# Side-chain changes in a nanobody against a Lactiplantibacillus plantarum oxidoreductase

Target, an SDR family NAD(P)-dependent oxidoreductase sequence, possibly only part of the protein: MQSKLAVIIGGTSGVGKHTAIDLANQNYHVIIVGSRADKGRQAQADISQATGNQAVQLALADLSTKTDVQQFAHQLAAMTYSTQ

Starting nanobody: QVQLVESGGGPVEAGGSLRLSCAASGRTDSILVMAWFRQAPGKEREFLSVLSWSDGSTSIADSVKGRFTMSRDPAKITVYLQMNGLKPEDTAVYYCAALTLRISGRTGHPFILTDWGQGTQVTVSS

A model of the two together, with the target as the first chain:
């Protein structure tokens, strides 16, 4: 039994948070990415509560450019524990 | 979706070498990075190496640096893990992963998915 990992760039508010909810409802393990810890933690709790999905994690990063996203993906792979 | 098929595993004697392959198919134009992991019985999955698809640059985990190298054939959309100086502790199932950039059809918002291969067994005998 294996769930897929989804990482939502700018997933702590607005359209990104709705996207995170959509994926969490599809039983993805979800990582939301945002730059502010307080907003991020609130979004994490909101998404878990709205979806019943407990596999919602927060990553703190500022992903303003395509180069930032590419570098983040490189670093994420190195940090991922097997993310089912 | 990206489908990943690993090959090249098998039994090998200590000190030997193997080259693992992982061929990607499907929506491969969205690949950001490809990576190798392994999982030995009773242990958590361990990161080994990652390759950035944009420029081919790689990072290797300290535990295997000097023995393992990662490379690619961009025409075949395939990555390789060259494993030299193999030891019994390298015995594990080796997994290929791809991190791909997607756009939500409902919201238009970007997100990253990880797709995994089914793995290939490497068994190193003393």
């Amino acid at each position: 039994m294996q769930s897929k990992l989804a990482v939502i760039i700018g997933g702590t508010s607005g359209v990104g948070k709705h996207t995170a909810i959509d994926l969490a409802n599809q039983n993805y393990h979800v990582i939301i990415v945002g730059s502010r810890a307080d907003k991020g933690r609130q979004a994490q709790a909101d998404i878990s509560q709205a979806t019943g999905n407990q596999a919602v994690q927060l990553a703190l990063a500022d992903l303003s450019t395509k180069t930032d996203v590419q570098q983040f993906a490189h670093q994420l792979a190195a940090m991922t524990y097997s993310t089912q | 979706q990206v489908q990943l098929v690993e090959s090249g595993g098998g039994p090998v004697e200590a000190g030997g070498s193997l080259r693992l392959s992982c061929a990607a198919s499907g929506r491969t134009d969205s690949i950001l990075v490809m990576a190798w992991f392994r999982q030995a019985p009773g242990k958590e999955r361990e990161f080994l190496s990652v390759l950035s698809w944009s420029d081919g640059s790689t990072s290797i985990a300290d535990s295997v640096k000097g023995r393992f190298t990662m490379s690619r054939d961009p025409a075949k959309i395939t990555v390789y893990l060259q494993m030299n100086g193999l030891k019994p502790e390298d015995t594990a199932v080796y997994y290929c992963a791809a991190l791909t950039l997607r756009i939500s059809g409902r919201t238009g918002h970007p997100f990253i998915l990880t797709d995994w291969g089914q793995g290939t067994q490497v068994t190193v005998s003393s």

The site combined a target strand (Leu5 to Ile9) with two helices, one bearing Val15 to Leu23 and the other Lys66 to Ala78. The nanobody's CDR1 and CDR2 loops faced the latter helix, while CDR3 reached all three elements, pairing its backbone with the strand. Numbering is sequential along each chain rather than by an antibody scheme.

All structures and binding effects here were computed, and none was measured. Each candidate was built on and compared with the baseline, the best design up to that point.

## V50T+S52A+L99F

The outcome of V50T+S52A+L99F was a predicted loss of binding. In CDR2, Thr50 only grazed target His74 and Ala77, against which valine had packed, and Ala52 lacked the hydroxyl that had hydrogen-bonded to His74. In CDR3, Phe99 kept target Leu76 and Ala77 but lost Ala73. New framework contacts apparently did not compensate.

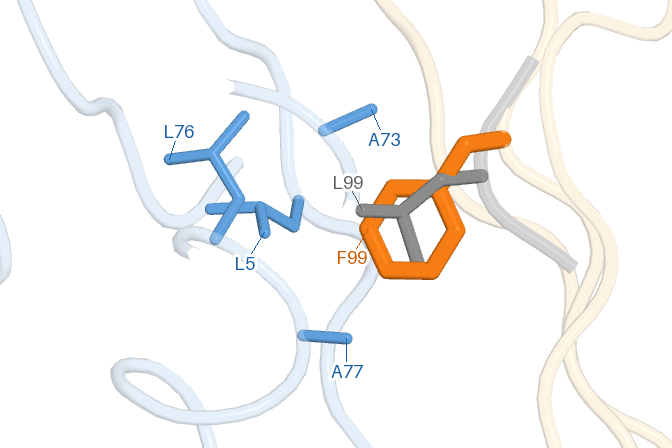
L99F beside target Ala73, Leu76 and Ala77, with the old side chain gray, the new one orange and target residues blue. These views use one predicted model apiece and draw its polar contacts as dashes; the discussion ignores those that don't recur across predictions.

## V33I+P110V

As a variant of the baseline, V33I+P110V was predicted to bind far more weakly. No reliable pose emerged. Val33 in CDR1 had packed against target Ala73 and His74, while Pro110 in CDR3 had only brushed the strand. Crowding by isoleucine or the loss of proline's rigidity might have been responsible.

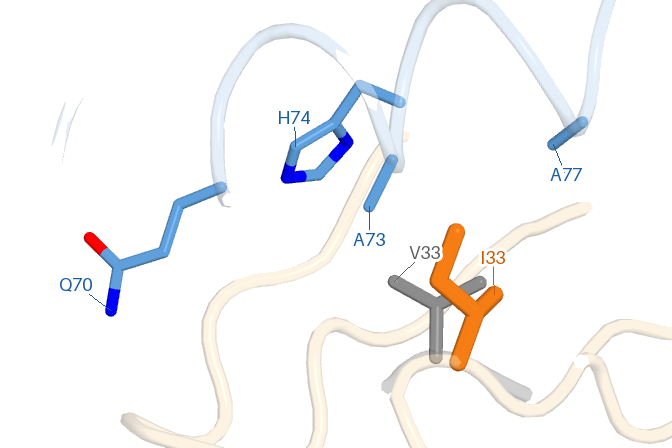
V33I beside target Gln70, Ala73, His74 and Ala77.

## F111W+D115A

The computed effect of F111W+D115A on binding was strongly negative. The model could not place the nanobody with confidence. Its Phe111 had rested between target Ile8 and Leu23, where tryptophan may have been too bulky. Asp115 had no stable target contact, although it could have supported the shape of CDR3.

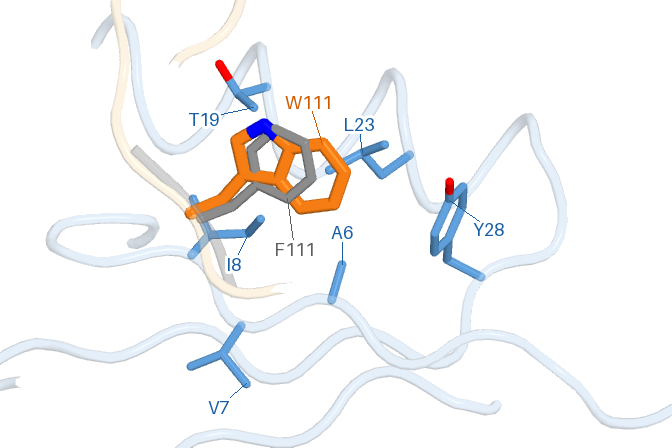
F111W among target Ala6, Ile8, Thr19, Leu23 and Tyr28.

## S54N+H109K

After S54N+H109K, predicted affinity was lower. Asn54 in CDR2 packed against target Gln70 as serine had. In CDR3, Lys109 retained target Val15 and Gly16 but lost histidine's contact with Thr19 and its hydrogen bond to the Ile9 backbone. A flexible, charged chain seemed a poor substitute for the compact ring.

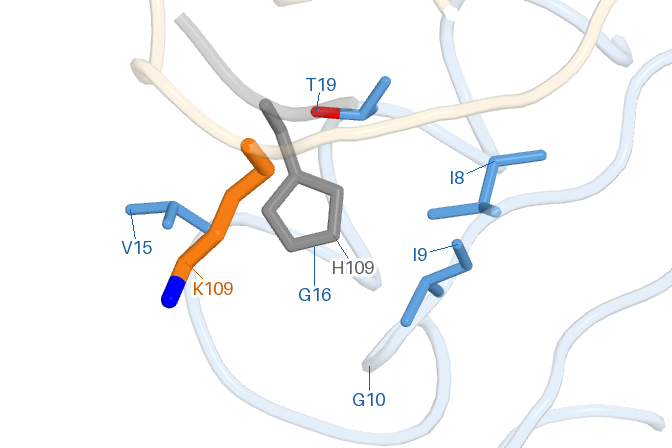
H109K near target Ile9, Val15, Gly16 and Thr19.

## L99E+H109G

L99E+H109G resulted in a large predicted loss of binding. The pose was uncertain. Glutamate brought charge to a position that had faced the nonpolar target residues Ala73, Leu76 and Ala77, and glycine removed the ring that had bonded to the target backbone. Either could have been costly.

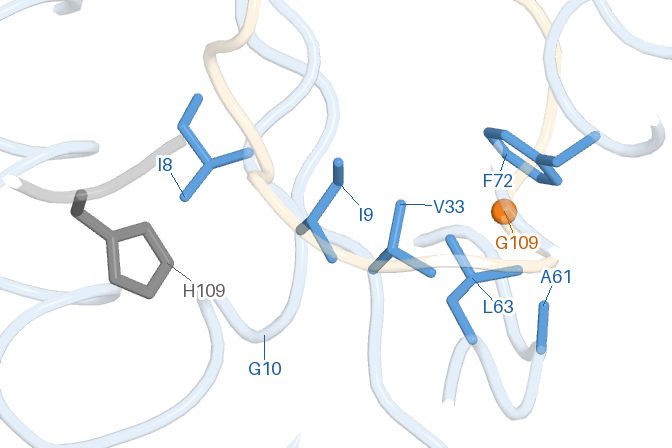
H109G, laid onto the earlier design's pose, near target Ile8, Ile9 and Gly10.

## S52T+L99Y

The S52T+L99Y candidate was a stronger predicted binder than the baseline. Thr52 preserved the hydrogen bond to target His74 while adding a methyl group. Tyr99 packed on target Leu76 and Ala77, giving up Ala73 just as phenylalanine had, so its packing alone did not explain the gain. Binder Ser54 also acquired a hydrogen bond to target Gln70, and framework Arg45 and Tyr95 reached target Gln2. Both changes entered the baseline.

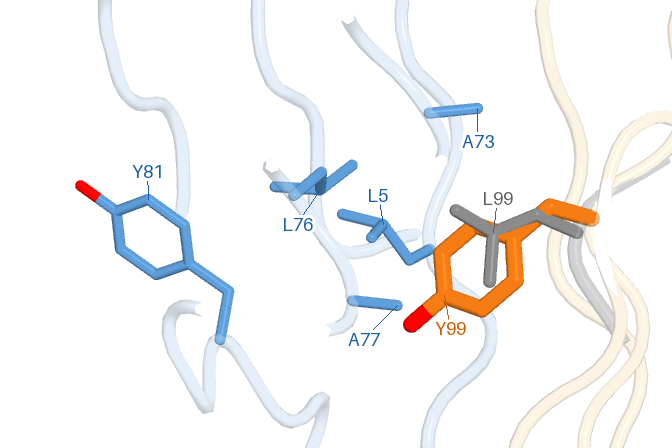
L99Y beside target Ala73, Leu76, Ala77 and Tyr81.

## S57G+S59H+I112D

S57G+S59H+I112D had a strongly negative effect on modelled binding. No dependable pose was found. In CDR2, Ser57 had been peripheral, but Ser59 had hydrogen-bonded to target His74. In CDR3, Ile112 had paired with the backbone of target Val7 and packed against Val7 and Val69, nonpolar surroundings probably ill suited to aspartate.

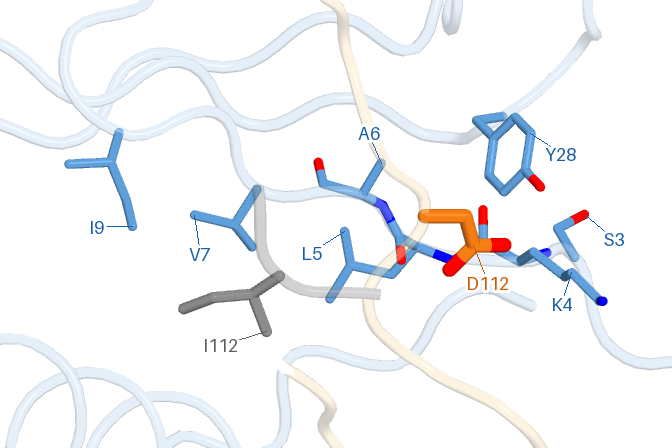
I112D, laid onto the earlier design's pose, near target Leu5, Ala6, Val7 and Ile9.

## V50S+S54T

With V50S+S54T, predicted affinity fell sharply. The small, polar Ser50 scarcely reached target His74 and Ala77. Thr54 packed against target Gln70 without serine's hydrogen bond, and binder Ser59 lost its bond to His74. CDR2 thus appeared to loosen along the helix.

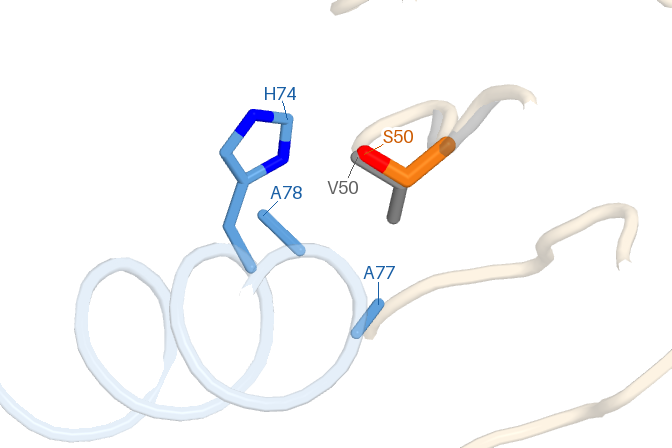
V50S facing target His74, Ala77 and Ala78.

## S59L+Y99T

The outcome of S59L+Y99T was a large loss of computed binding. The nanobody adopted a different pose, in which Leu59 lay against target Ile9, Ala61 and Leu63 instead of bonding to His74. The short Thr99 made no lasting contact. Removing two helix anchors together may have let the binder settle elsewhere.

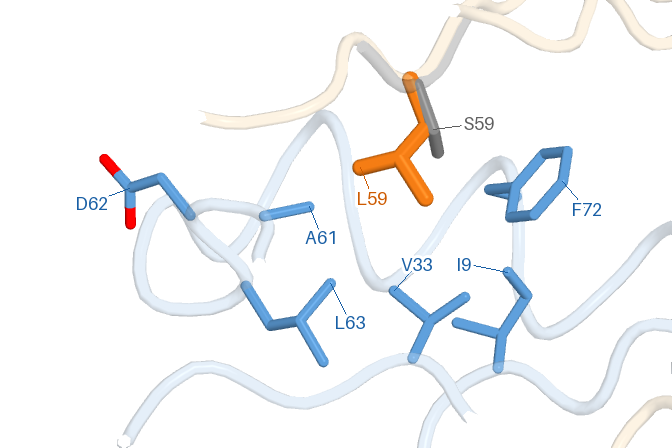
S59L near target Ile9, Ala61 and Leu63, with the old binder laid onto the new pose.

## S54I+S104A

As a variant of the baseline, S54I+S104A was a weaker predicted binder. Ile54 could not form serine's hydrogen bond to target Gln70 and hardly touched it. Ala104 in CDR3 remained as marginal to target Thr19 as serine had been. The framework contacts of Arg45 and Tyr95 with target Gln2 also disappeared.

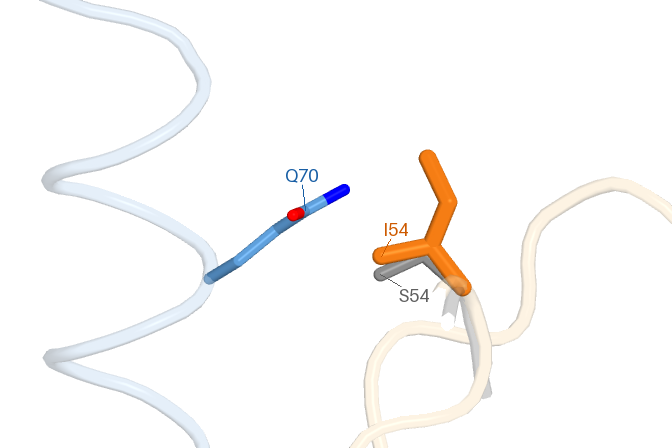
S54I beside target Gln70.

## S59G+L113F

The predicted effect of S59G+L113F on binding was negative. Gly59 surrendered both the hydrogen bond and the packing with target His74. Phe113 in CDR3 kept leucine's contact with target Tyr28 and added Lys4, but this apparently did not offset the losses, which included binder Arg45's hydrogen bond to target Gln2.

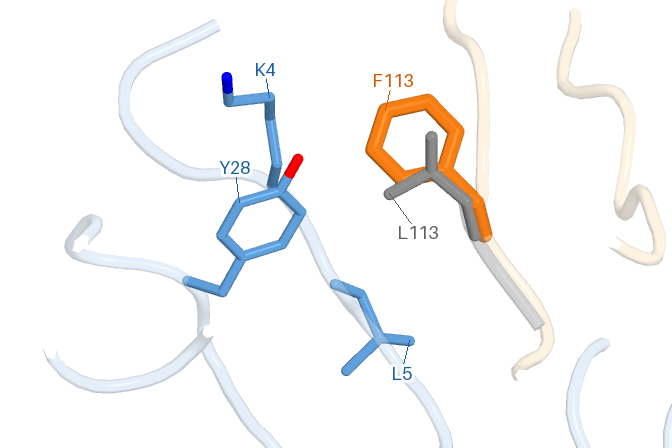
L113F near target Lys4, Leu5 and Tyr28.

## S54D+S104H+T114V

After S54D+S104H+T114V, predicted affinity was higher. Asp54 kept the hydrogen bond to target Gln70 and added packing. His104 reached target Thr19, Asp22 and Leu23, where serine had only skimmed Thr19. Val114 in CDR3 retained the backbone pairing with target Leu5 and also packed against it, as suits a nonpolar side chain. Any of these could have helped, and all were carried forward.

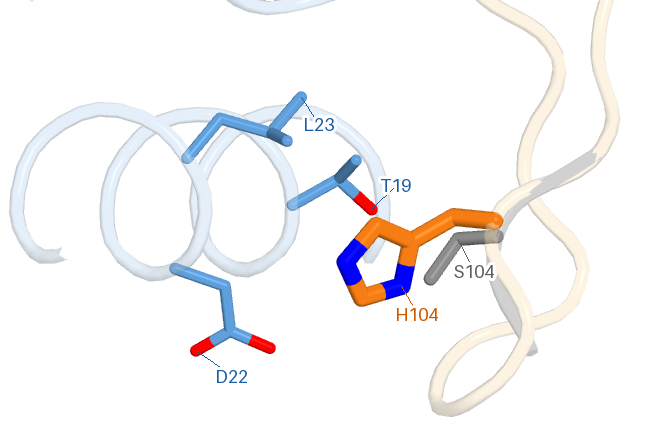
S104H beside target Thr19, Asp22 and Leu23.

## I31M+T107G+I112E

I31M+T107G+I112E led to a large predicted loss of binding. Met31 in CDR1 gained only a glancing contact with target Gln70, and Gly107 in CDR3 lost threonine's hydrogen bond to target Thr19. Glu112 still paired with the target backbone but traded packing on Val7 and Val69 for Ala73, suggesting that backbone pairing alone was insufficient. The salt bridge from binder Arg106 to target Asp22 also broke.

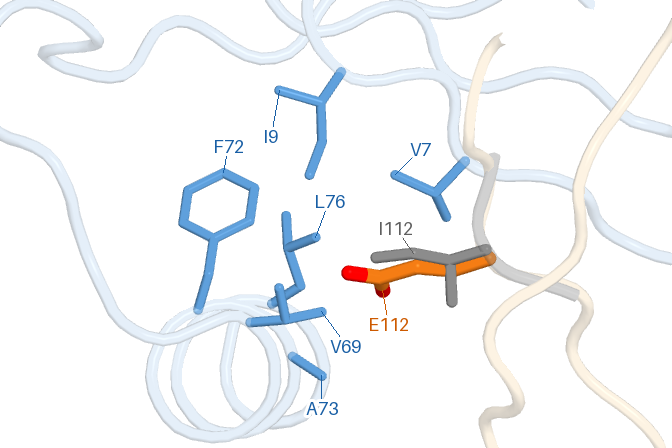
I112E among target Val7, Ile9, Val69 and Ala73.

## V33L+P110V

The V33L+P110V candidate was predicted to bind more weakly than the baseline. The pose shifted: binder Leu33 kept target Ala73 but exchanged His74 for Leu76, and neighbouring Leu32 lost its packing on Gln70 and Ala73. Val110 made no stable contact. Because both larger residues at position 33 came with P110V, their effects could not be separated from the loss of proline.

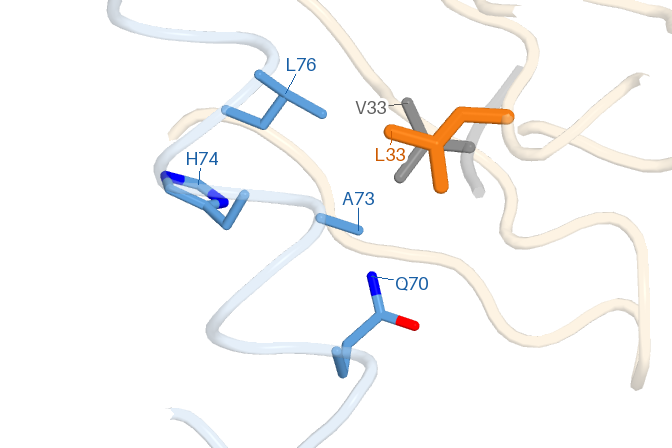
V33L beside target Gln70, Ala73, His74 and Leu76.

## S59G+L101I

S59G+L101I had a negative effect on computed binding. Gly59 again left target His74 without serine's hydrogen bond. Ile101 in CDR3 only brushed target Ile9, much like the leucine before it. Binder Val114 also lost its backbone pairing with target Leu5.

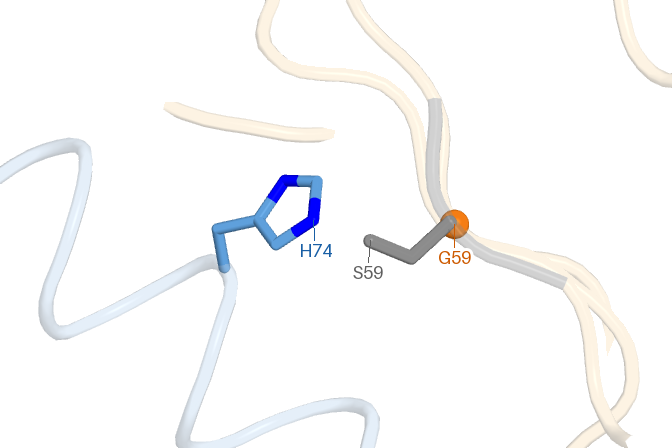
S59G beside target His74.

## L101I+F111Y

After L101I+F111Y, predicted affinity was about the same. Ile101 remained marginal, and Tyr111 packed on target Ile8 and Leu23 as phenylalanine had, suggesting room for a hydroxyl on the ring. Binder Ile112 exchanged target Val69 for Ile9. The baseline was retained.

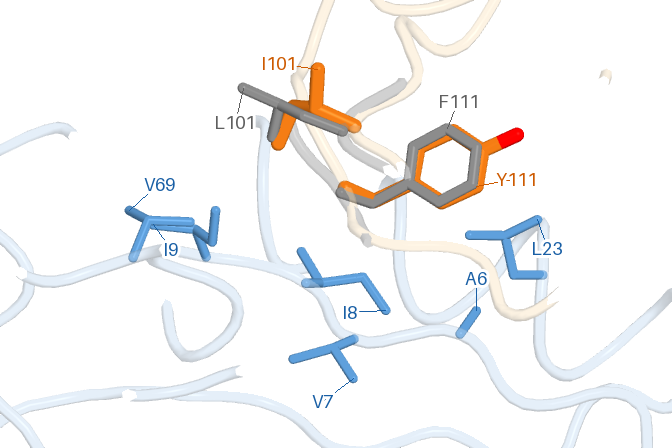
F111Y and L101I near target Ile8, Ile9, Leu23 and Val69.

## S59L+L101I

The outcome of S59L+L101I was a predicted loss of binding. Leu59 packed against target His74 but could not hydrogen-bond to it, while Ile101 stayed peripheral. Since L101I had been tolerated alongside F111Y, the replacement of Ser59 was the likelier cause.

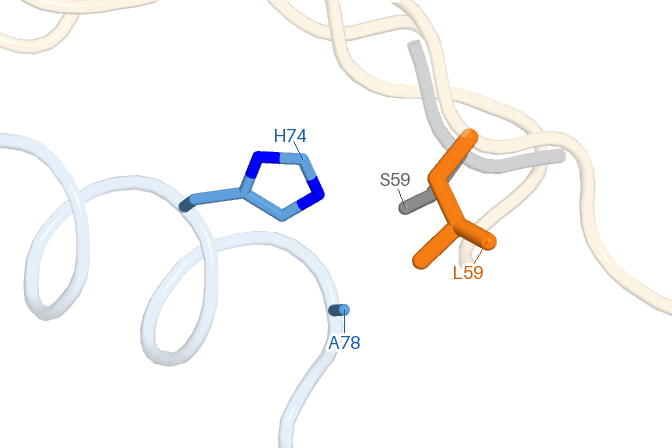
S59L beside target His74 and Ala78.

## Y99L+V114T

As a variant of the baseline, Y99L+V114T was a weaker predicted binder. Both changes restored starting residues. Leu99 regained target Ala73 but lost Ala77, and the more polar Thr114 lost both packing and backbone pairing with target Leu5. This supported keeping Tyr99 and Val114 without showing which mattered more.

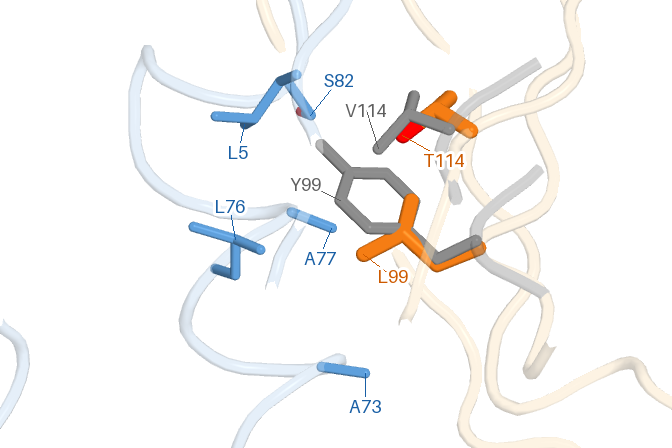
Y99L and V114T near target Leu5, Ala73, Leu76 and Ala77.

## F111Y+L113N

The computed effect of F111Y+L113N on binding was positive. Tyr111 added target Ala6 to its packing on Ile8 and Leu23, and binder His104 gained a hydrogen bond to target Asp22. However, Asn113 only grazed target Tyr28, against which leucine had packed, and binder Val114 lost its backbone pairing with Leu5. The contacts therefore did not fully explain the gain. Both changes entered the baseline.

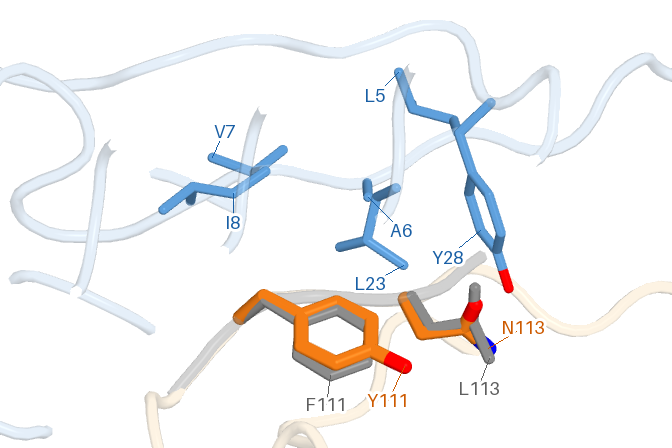
F111Y and L113N near target Leu5, Ala6, Ile8, Leu23 and Tyr28.

## The best design

The best design overall carried S52T+S54D+L99Y+S104H+F111Y+L113N+T114V: QVQLVESGGGPVEAGGSLRLSCAASGRTDSILVMAWFRQAPGKEREFLSVLTWDDGSTSIADSVKGRFTMSRDPAKITVYLQMNGLKPEDTAVYYCAAYTLRIHGRTGHPYINVDWGQGTQVTVSS

It was predicted to bind far better than the starting nanobody, with a confidently modelled interface. In that model, binder Asp54 also formed a salt bridge with target Lys66, and framework Arg45 and Trp116 packed against target Met1 and Gln2.

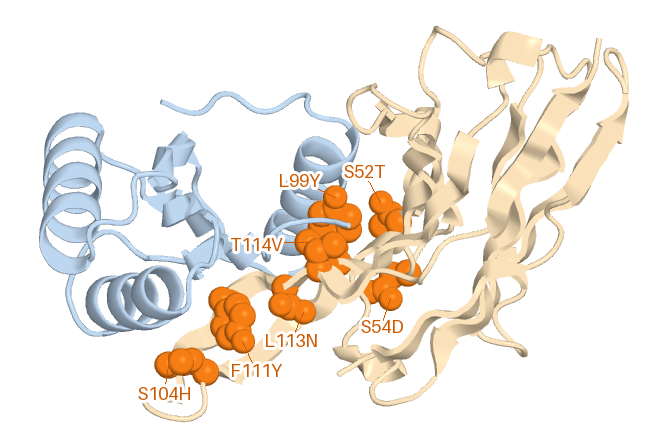
The final complex, with the target pale blue, the binder pale orange and side chains that differ from the start as orange spheres.

## What the predictions favor against this target

Along the Lys66 to Ala78 helix, the predictions favored small polar partners within nonpolar packing. Binder Thr52 and Ser59 supplied hydroxyls to target His74, and Asp54 complemented target Gln70 and Lys66. Binder Leu32, Val33, Phe47, Val50 and Tyr99 covered the surrounding surface.

At the Val15 to Leu23 helix, the favored CDR3 offered histidines at 104 and 109, a hydroxyl at 107 for target Thr19, and a positive charge at 106 for target Asp22. Along the strand, it kept a phenylalanine-sized ring at 111, ultimately tyrosine, and branched nonpolar residues at 112 and 114. Position 113 accepted polar asparagine.

The predictions argued against acidic residues at binder positions 99 and 112, polar ones at 50, tryptophan at 111, replacing Ser59 or His109, and enlarging Val33 while removing Pro110. Because every candidate combined changes, these preferences remain inferences about individual positions.